# Designing a minibinder against an archaeal DUF371 domain-containing protein

Target sequence: MEYSFEATGHKNVLSKHKSTFEITTDDTLTLKGDCIIGLNSNVTLNDFPEELRQKIQSDDTKIELLLETPNASDRIIGYGSSELTLDHPSDMVCRKSTFTCSRTLMINADKAAIDLDNDLIKDLSNSTKLKVTIKVDD

Starting binder sequence: MTEEELIRLMAAWLAEVPKKQGPEVLEFVDDIVNEINRMMEHNGFPSLNIPDSQKEDLVRKSYYEGLSAEQVAEEFRKLFRANR

Computed backbone of the complex, before any changes:
Amino acid sequence: MEYSFEATGHKNVLSKHKSTFEITTDDTLTLKGDCIIGLNSNVTLNDFPEELRQKIQSDDTKIELLLETPNASDRIIGYGSSELTLDHPSDMVCRKSTFTCSRTLMINADKAAIDLDNDLIKDLSNSTKLKVTIKVDD
Amino acid sequence: MTEEELIRLMAAWLAEVPKKQGPEVLEFVDDIVNEINRMMEHNGFPSLNIPDSQKEDLVRKSYYEGLSAEQVAEEFRKLFRANR
């Protein structure tokens, strides 16, 4: 099962946070927001199709996230959890840890913001379009 | 939320971080600080720039020395004041 949505980079994208990265519907970013890689998301966690939500809300569901910009891409592997509520109104967070909150999309991710491909972050820091594709096994 | 309420929430979350996984506790602490910083930003307060060494010191006090939730909250208030 695949689901795609879009966001936009920002001149202040640094992508230096060691344990997370974030995509948000917010339209502003300061240099202190070093986990945020995508803004103006056209969806929230609540907008995900019900079948996808149920899979993500299950323990041990493997989640593949593909991030694409015009000149680069990166792939992140993480996991769902039955503790995920998927109900935050603006933010979507991928975490290396197992911490869960209303903002959490996946846990045990193999990459955080600091680990993302340098060419991807270069594109995002030039405010390019970001395409996000979520893949979970049927 | 007020700044003081956000600091109390951070302390409450940190008091519940599992003590069984020493190296992984820093990832939980980083995540919690990041969550609070997002909330601080949304409420118009300055972000906290807590150095890794201070987070490590807190982990040692809070989880390996058996601090209570009130003691964790006080340690966080000290870190907050030191990093404003």
């Amino acid at each position: 099962m695949e689901y795609s949505f879009e966001a936009t980079g920002h001149k202040n994208v640094l992508s230096k946070h060691k344990s997370t990265f974030e995509i948000t519907t917010d339209d502003t970013l300061t240099l202190k927001g070093d986990c945020i890689i995508g803004l103006n998301s056209n969806v929230t966690l609540n907008d995900f199709p019900e079948e996808l939500r149920q899979k993500i809300q299950s323990d041990d569901t493997k989640i593949e996230l593909l991030l694409e910009t015009p000149n680069a891409s990166d792939r992140i592997i993480g996991y769902g959890s039955s503790e995920l509520t998927l109900d935050h109104p603006s933010d979507m967070v991928c975490r290396k840890s197992t911490f869960t909150c209303s903002r959490t999309l996946m846990i045990n991710a193999d990459k955080a913001a600091i680990d993302l491909d340098n060419d991807l972050i270069k594109d995002l820091s030039n405010s390019t379009k970001l395409k996000v594709t979520i893949k979970v096994d049927d | 939320m007020t700044e003081e309420e956000l600091i109390r929430l951070m302390a409450a979350w940190l008091a519940e971080v599992p003590k069984k996984q020493g190296p992984e506790v820093l990832e939980f602490v980083d995540d919690i600080v990041n969550e609070i910083n997002r909330m601080m930003e949304h409420n118009g307060f300055p972000s906290l720039n807590i150095p890794d060494s201070q987070k490590e010191d807190l982990v040692r006090k809070s989880y390996y020395e058996g601090l209570s939730a009130e003691q964790v909250a006080e340690e966080f208030r000290k870190l907050f004041r030191a990093n404003r």

All structures here are modelled, and each effect comes from comparing computed interfaces, not from measurement.

## The exposed face of helix 2

Binder E27 grazes target S19, K96 and S97, while binder E35 forms salt bridges with target R95 and R103. What do E27R and E35R do together?

Prediction: Binding is weaker, and the model cannot place the variant reliably. R35 probably repels the arginines that glutamate attracted, though E27R may contribute.

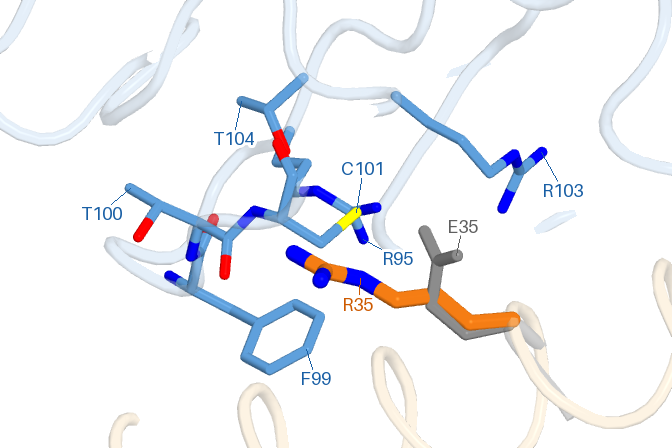
E35R, overlaid on the earlier pose near target R95 and R103, with the old side chain gray, the new one orange and target residues blue. In every panel, a dashed line is a polar contact in that particular model; some don't hold up in repeat predictions, and the text doesn't count them.

Binder I32 rests against target F99. What if E27R is paired with I32V instead?

Prediction: This variant is also less likely to bind, by the model, and its position is uncertain. Valine may cover F99 less well, or R27 may be unwelcome near target K96.

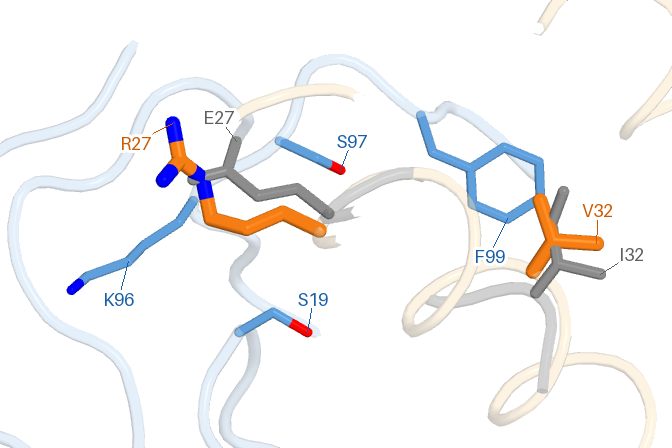
E27R and I32V with target S19, K96, S97 and F99.

Besides its salt bridges, binder E35 lies against target F99 and C101. Binder E41 only brushes target T30. How does E35T with E41P fare?

Prediction: Predicted binding is reduced, with no dependable pose, so the starting design stays. Threonine lacks the charge to pair with the target's arginines, and proline could disrupt helix 2.

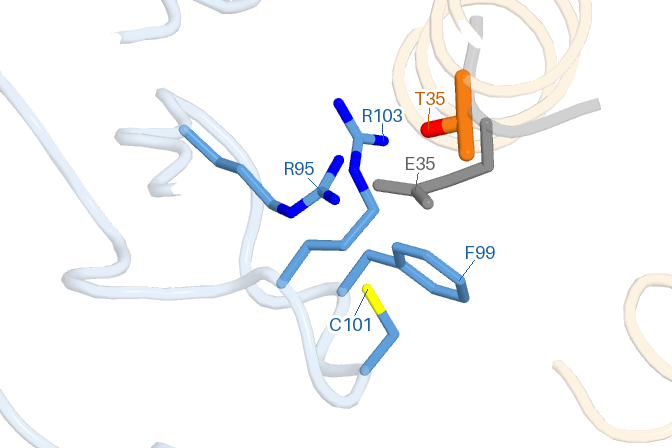
E35T, overlaid on the earlier pose near target R95, F99 and R103.

## Around target F99 and the acidic patch

Binder Q21, in helix 1, has no steady target contact, and binder F28 leans on target F99. What follows from Q21Y and F28L?

Prediction: The variant is predicted to bind more tightly and becomes the best design so far. L28 still meets F99, and Y21 has no lasting partner. Binder H42 gains a hydrogen bond to target D91, while binder D31 loses its packing against target R95. Leucine may let the helix settle differently, but neither substitution can be credited alone.

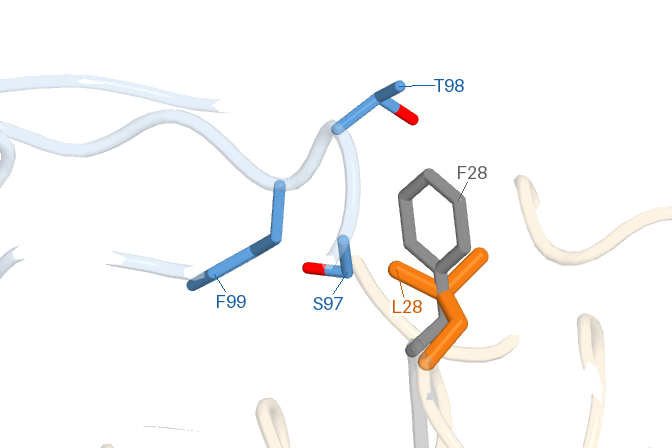
F28L beside target S97, T98 and F99.

Binder W13 also touches target F99. Binder R38 forms salt bridges with target E22, D26 and D91 and a hydrogen bond with T24. What is the effect of W13L and R38I?

Prediction: The pair is predicted to diminish binding sharply, leaving the pose unresolved. Isoleucine cannot balance the acidic patch, and leucine offers F99 less surface than tryptophan. Either loss could matter.

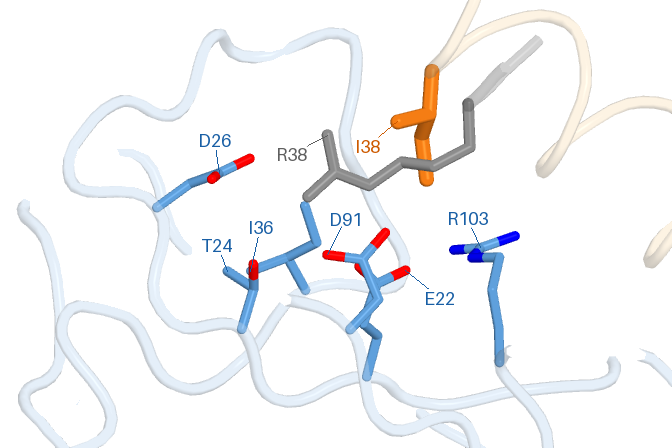
R38I among target E22, T24, D26 and D91.

## Helix 2 and the loop beyond it

Binder D31 makes a salt bridge with target R95 and hydrogen bonds with S19 and S97. Binder D52, in helix 3, pairs with target K18. What happens with D31N and D52G?

Prediction: Predicted binding is much weaker, and no clear pose emerges. Both substitutions remove a charge that met a basic target residue, and glycine may also loosen helix 3.

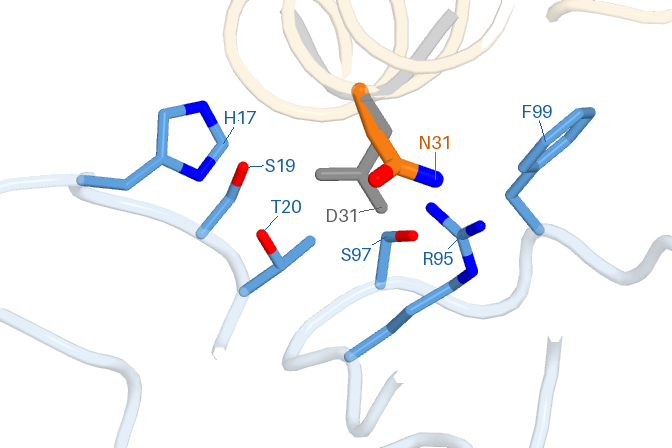
D31N, overlaid on the earlier pose near target S19, R95 and S97.

Binder L28 sits against target F99, and binder D31 pairs with target R95. What if D31N is combined with L28F, which restores the original phenylalanine?

Prediction: The variant is far less likely to bind, by the model, and again cannot be placed. Asparagine keeps aspartate's shape without its charge, so the shared D31N is the natural suspect, although it is never tested alone.

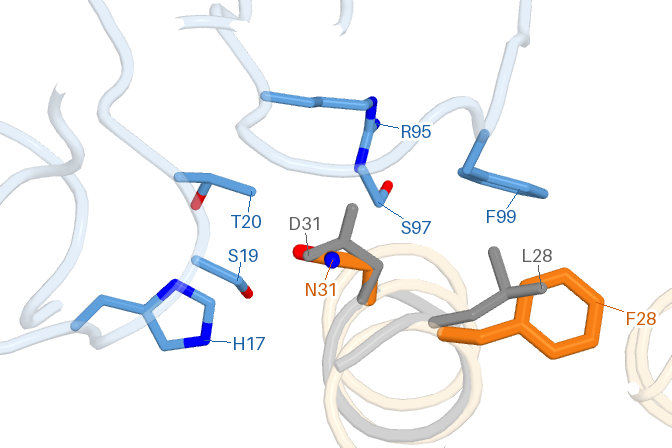
D31N and L28F, overlaid on the earlier pose near target R95, S97 and F99.

Binder N34 lies against target H17. What does N34Y do by itself?

Prediction: It is predicted to bind much more weakly, without a trustworthy pose. The tyrosine ring is probably too bulky for this spot.

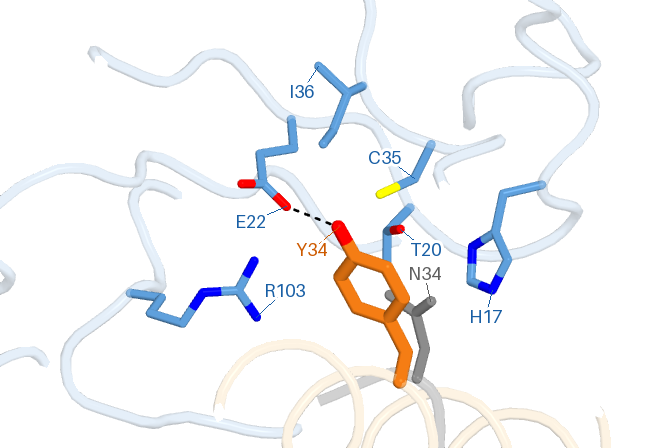
N34Y near target H17, T20, C35 and I36.

Binder L48, in the loop after helix 2, makes no consistent contact with the target. How does L48E fare?

Prediction: Predicted binding is greatly improved, making this the best design so far. E48 itself only skims target K32, but contacts change elsewhere. Binder K20 gains a salt bridge with target E83 and a hydrogen bond with T100, and binder Y21 now reaches target F99. Binder D31 loses its bond to target S19, and binder E35 its packing against target C101 and R103. An acid near K32 may favor a shifted pose, though so light a contact hardly explains the gain.

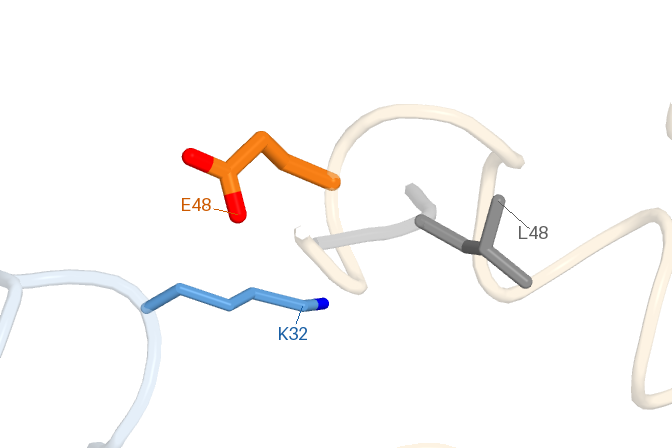
L48E near target K32, with the old binder overlaid on the new pose.

## Binder position 31 and its neighbors

Binder D31 now pairs with target R95, hydrogen-bonds to S97 and touches F99, while binder D52 pairs with target K32. What comes of D31W and D52N?

Prediction: Binding is far weaker, and the model settles on no pose. Neither new side chain can form a salt bridge, and tryptophan may also crowd the site.

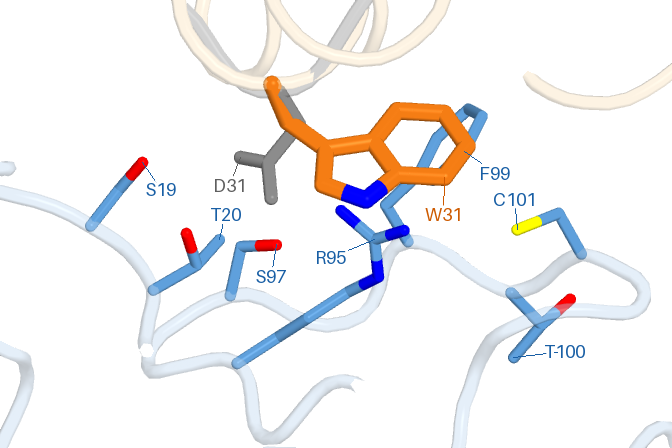
D31W, overlaid on the earlier pose near target R95, S97 and F99.

Binder S47, in the loop, lightly contacts target K32. What if S47Q accompanies D31R, which reverses the charge facing target R95?

Prediction: Predicted binding is greatly reduced, and the placement is unreliable. Repulsion between R31 and R95 is a plausible cause, though the role of S47Q is unknown.

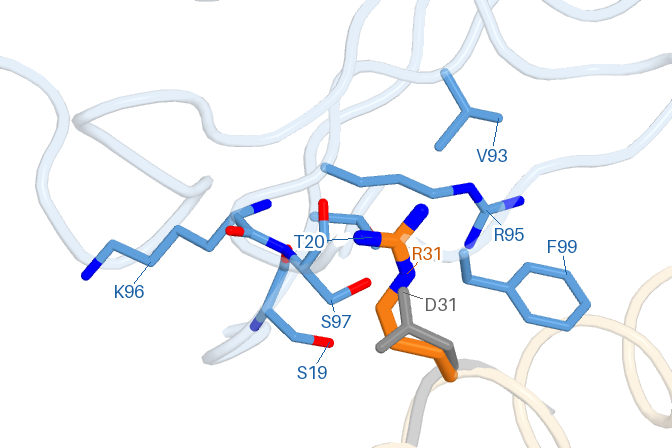
D31R, overlaid on the earlier pose near target R95, K96 and S97.

Binder N34 now hydrogen-bonds to target R103 as well as touching H17, and binder D31 still pairs with target R95. How do D31Q and N34K perform?

Prediction: The variant is predicted to bind far more weakly, with its position in doubt. Glutamine gives up the salt bridge, while lysine likely brings positive charge close to R103.

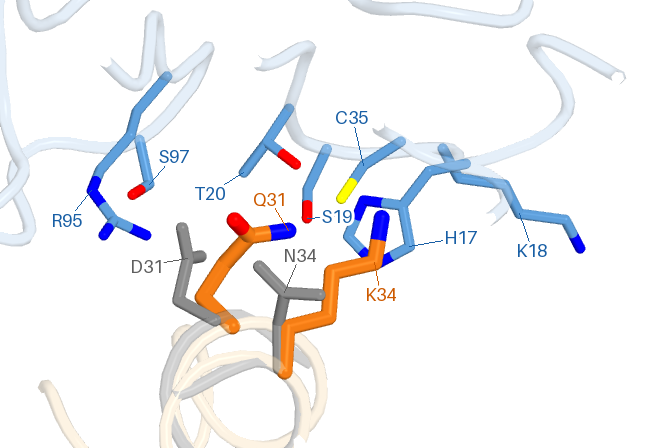
D31Q and N34K, overlaid on the earlier pose near target H17, S19 and R95.

What does D31H alone do, replacing the binder aspartate that meets target R95, S97 and F99?

Prediction: It is predicted to diminish binding, though less severely. H31 nestles against target S19, R95, S97 and F99 and hydrogen-bonds to R95 and S97. The salt bridge is gone, however, as is the bond from binder D30 to target H17. With every other replacement at 31 also faring poorly, this suggests that packing and hydrogen bonds cannot stand in for negative charge.

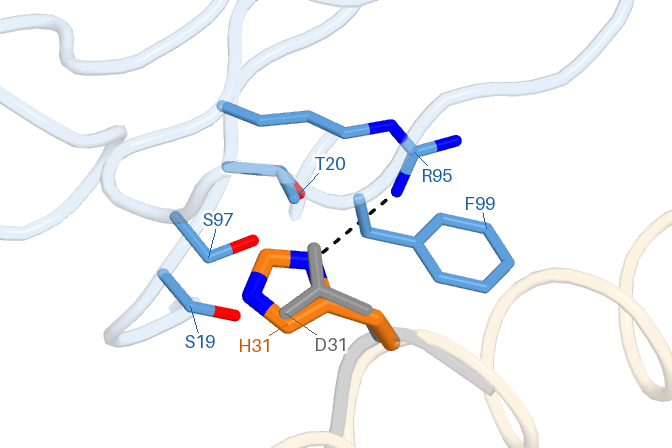
D31H among target S19, R95, S97 and F99.

Binder Y21 contacts target F99 and hydrogen-bonds to the backbone of T100. Binder D30 hydrogen-bonds to target H17 and S19. What is the result of Y21W and D30R?

Prediction: Predicted binding is much weaker, with no reliable pose, so the L48E design remains the best so far. Tryptophan lacks the hydroxyl that probably reaches T100, and arginine is a poor substitute for a short hydrogen-bond acceptor. Their effects cannot be separated.

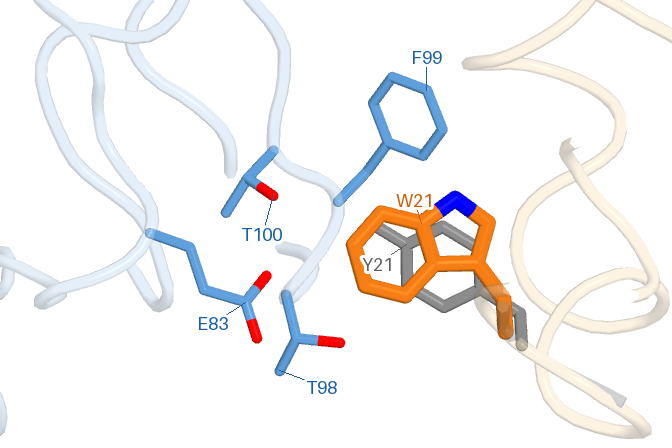
Y21W, overlaid on the earlier pose near target F99 and T100.

## The middle of helix 2, and helix 3

Binder N34 contacts target H17 and R103, whereas binder K55, in helix 3, has no regular partner on the target. What do N34L and K55L do?

Prediction: Together they are predicted to boost binding, and both enter the best design so far. L34 fits against target T20 and C35, while L55 stays out of steady contact. In the binder's loop, the S47 backbone gains a hydrogen bond to target K32, and E48 now touches and hydrogen-bonds to target T30. Leucine may fill a partly nonpolar spot where tyrosine was too large, but K55L could help indirectly.

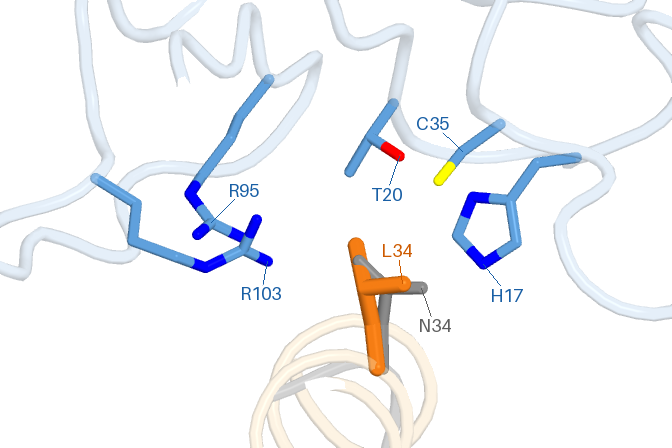
N34L near target H17, T20 and C35.

Binder R38 pairs with target E22, D26 and D91 while lying near the like charge of target R103. Binder D52 pairs with target K32. What happens with R38D and D52E?

Prediction: The variant is much less likely to bind, by the model. D38 gains a salt bridge with R103 but gives up those to the acidic patch and sits close to the negative D91. E52 loses steady contact. Binder H42 and E48 lose their hydrogen bonds to target D91 and T30, and binder S47 no longer rests against K32. The acidic patch seems to outweigh R103, though D52E may share the blame.

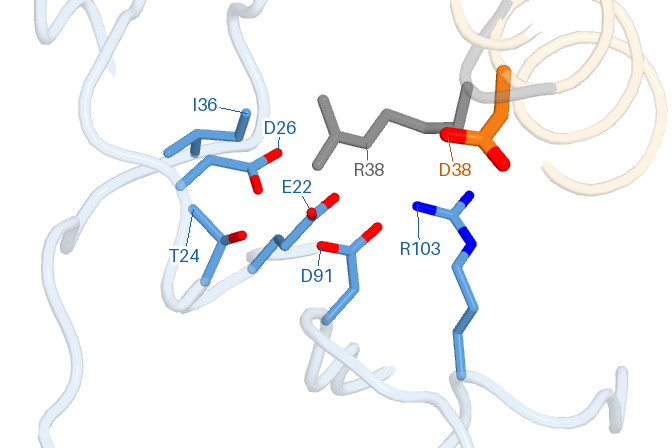
R38D among target E22, D26, D91 and R103.

## What this target wants

The best design overall carries Q21Y, F28L, N34L, L48E and K55L, and is predicted to bind far more tightly than the starting design.

Final binder sequence: MTEEELIRLMAAWLAEVPKKYGPEVLELVDDIVLEINRMMEHNGFPSENIPDSQLEDLVRKSYYEGLSAEQVAEEFRKLFRANR

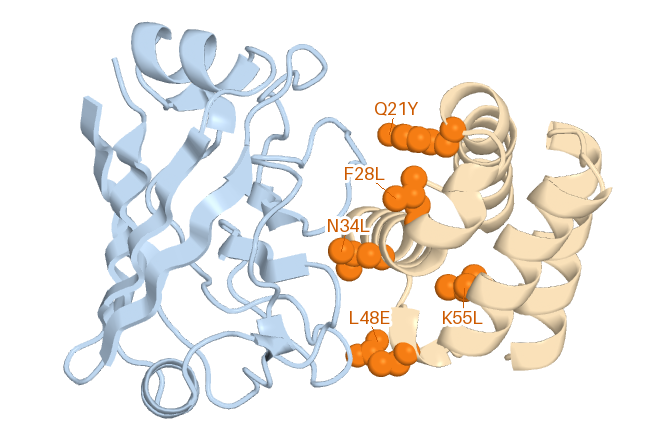
The final complex, with the target pale blue, the binder pale orange and side chains that differ from the start as orange spheres.

The predictions favor matched charges along binder helix 2: aspartate at 31 for target R95, glutamate at 35 for R95 and R103, and arginine at 38 for E22, D26 and D91. Binder H42 adds a hydrogen bond to D91.

They also favor aromatic and nonpolar cover for target F99, supplied by binder W13, Y21 and L28, and a medium-sized nonpolar side chain at binder 34 against target T20 and C35. At the edges, binder K20 pairs with target E83, and the acidic binder residues E48 and D52 meet the target around T30 and K32.

The changes to avoid, by these predictions, are removing or reversing the charges at binder 31, 35 and 38, placing a large ring at 34, and returning to leucine at 48. The evidence is most direct for 31, 34 and 48, where substitutions are tested singly.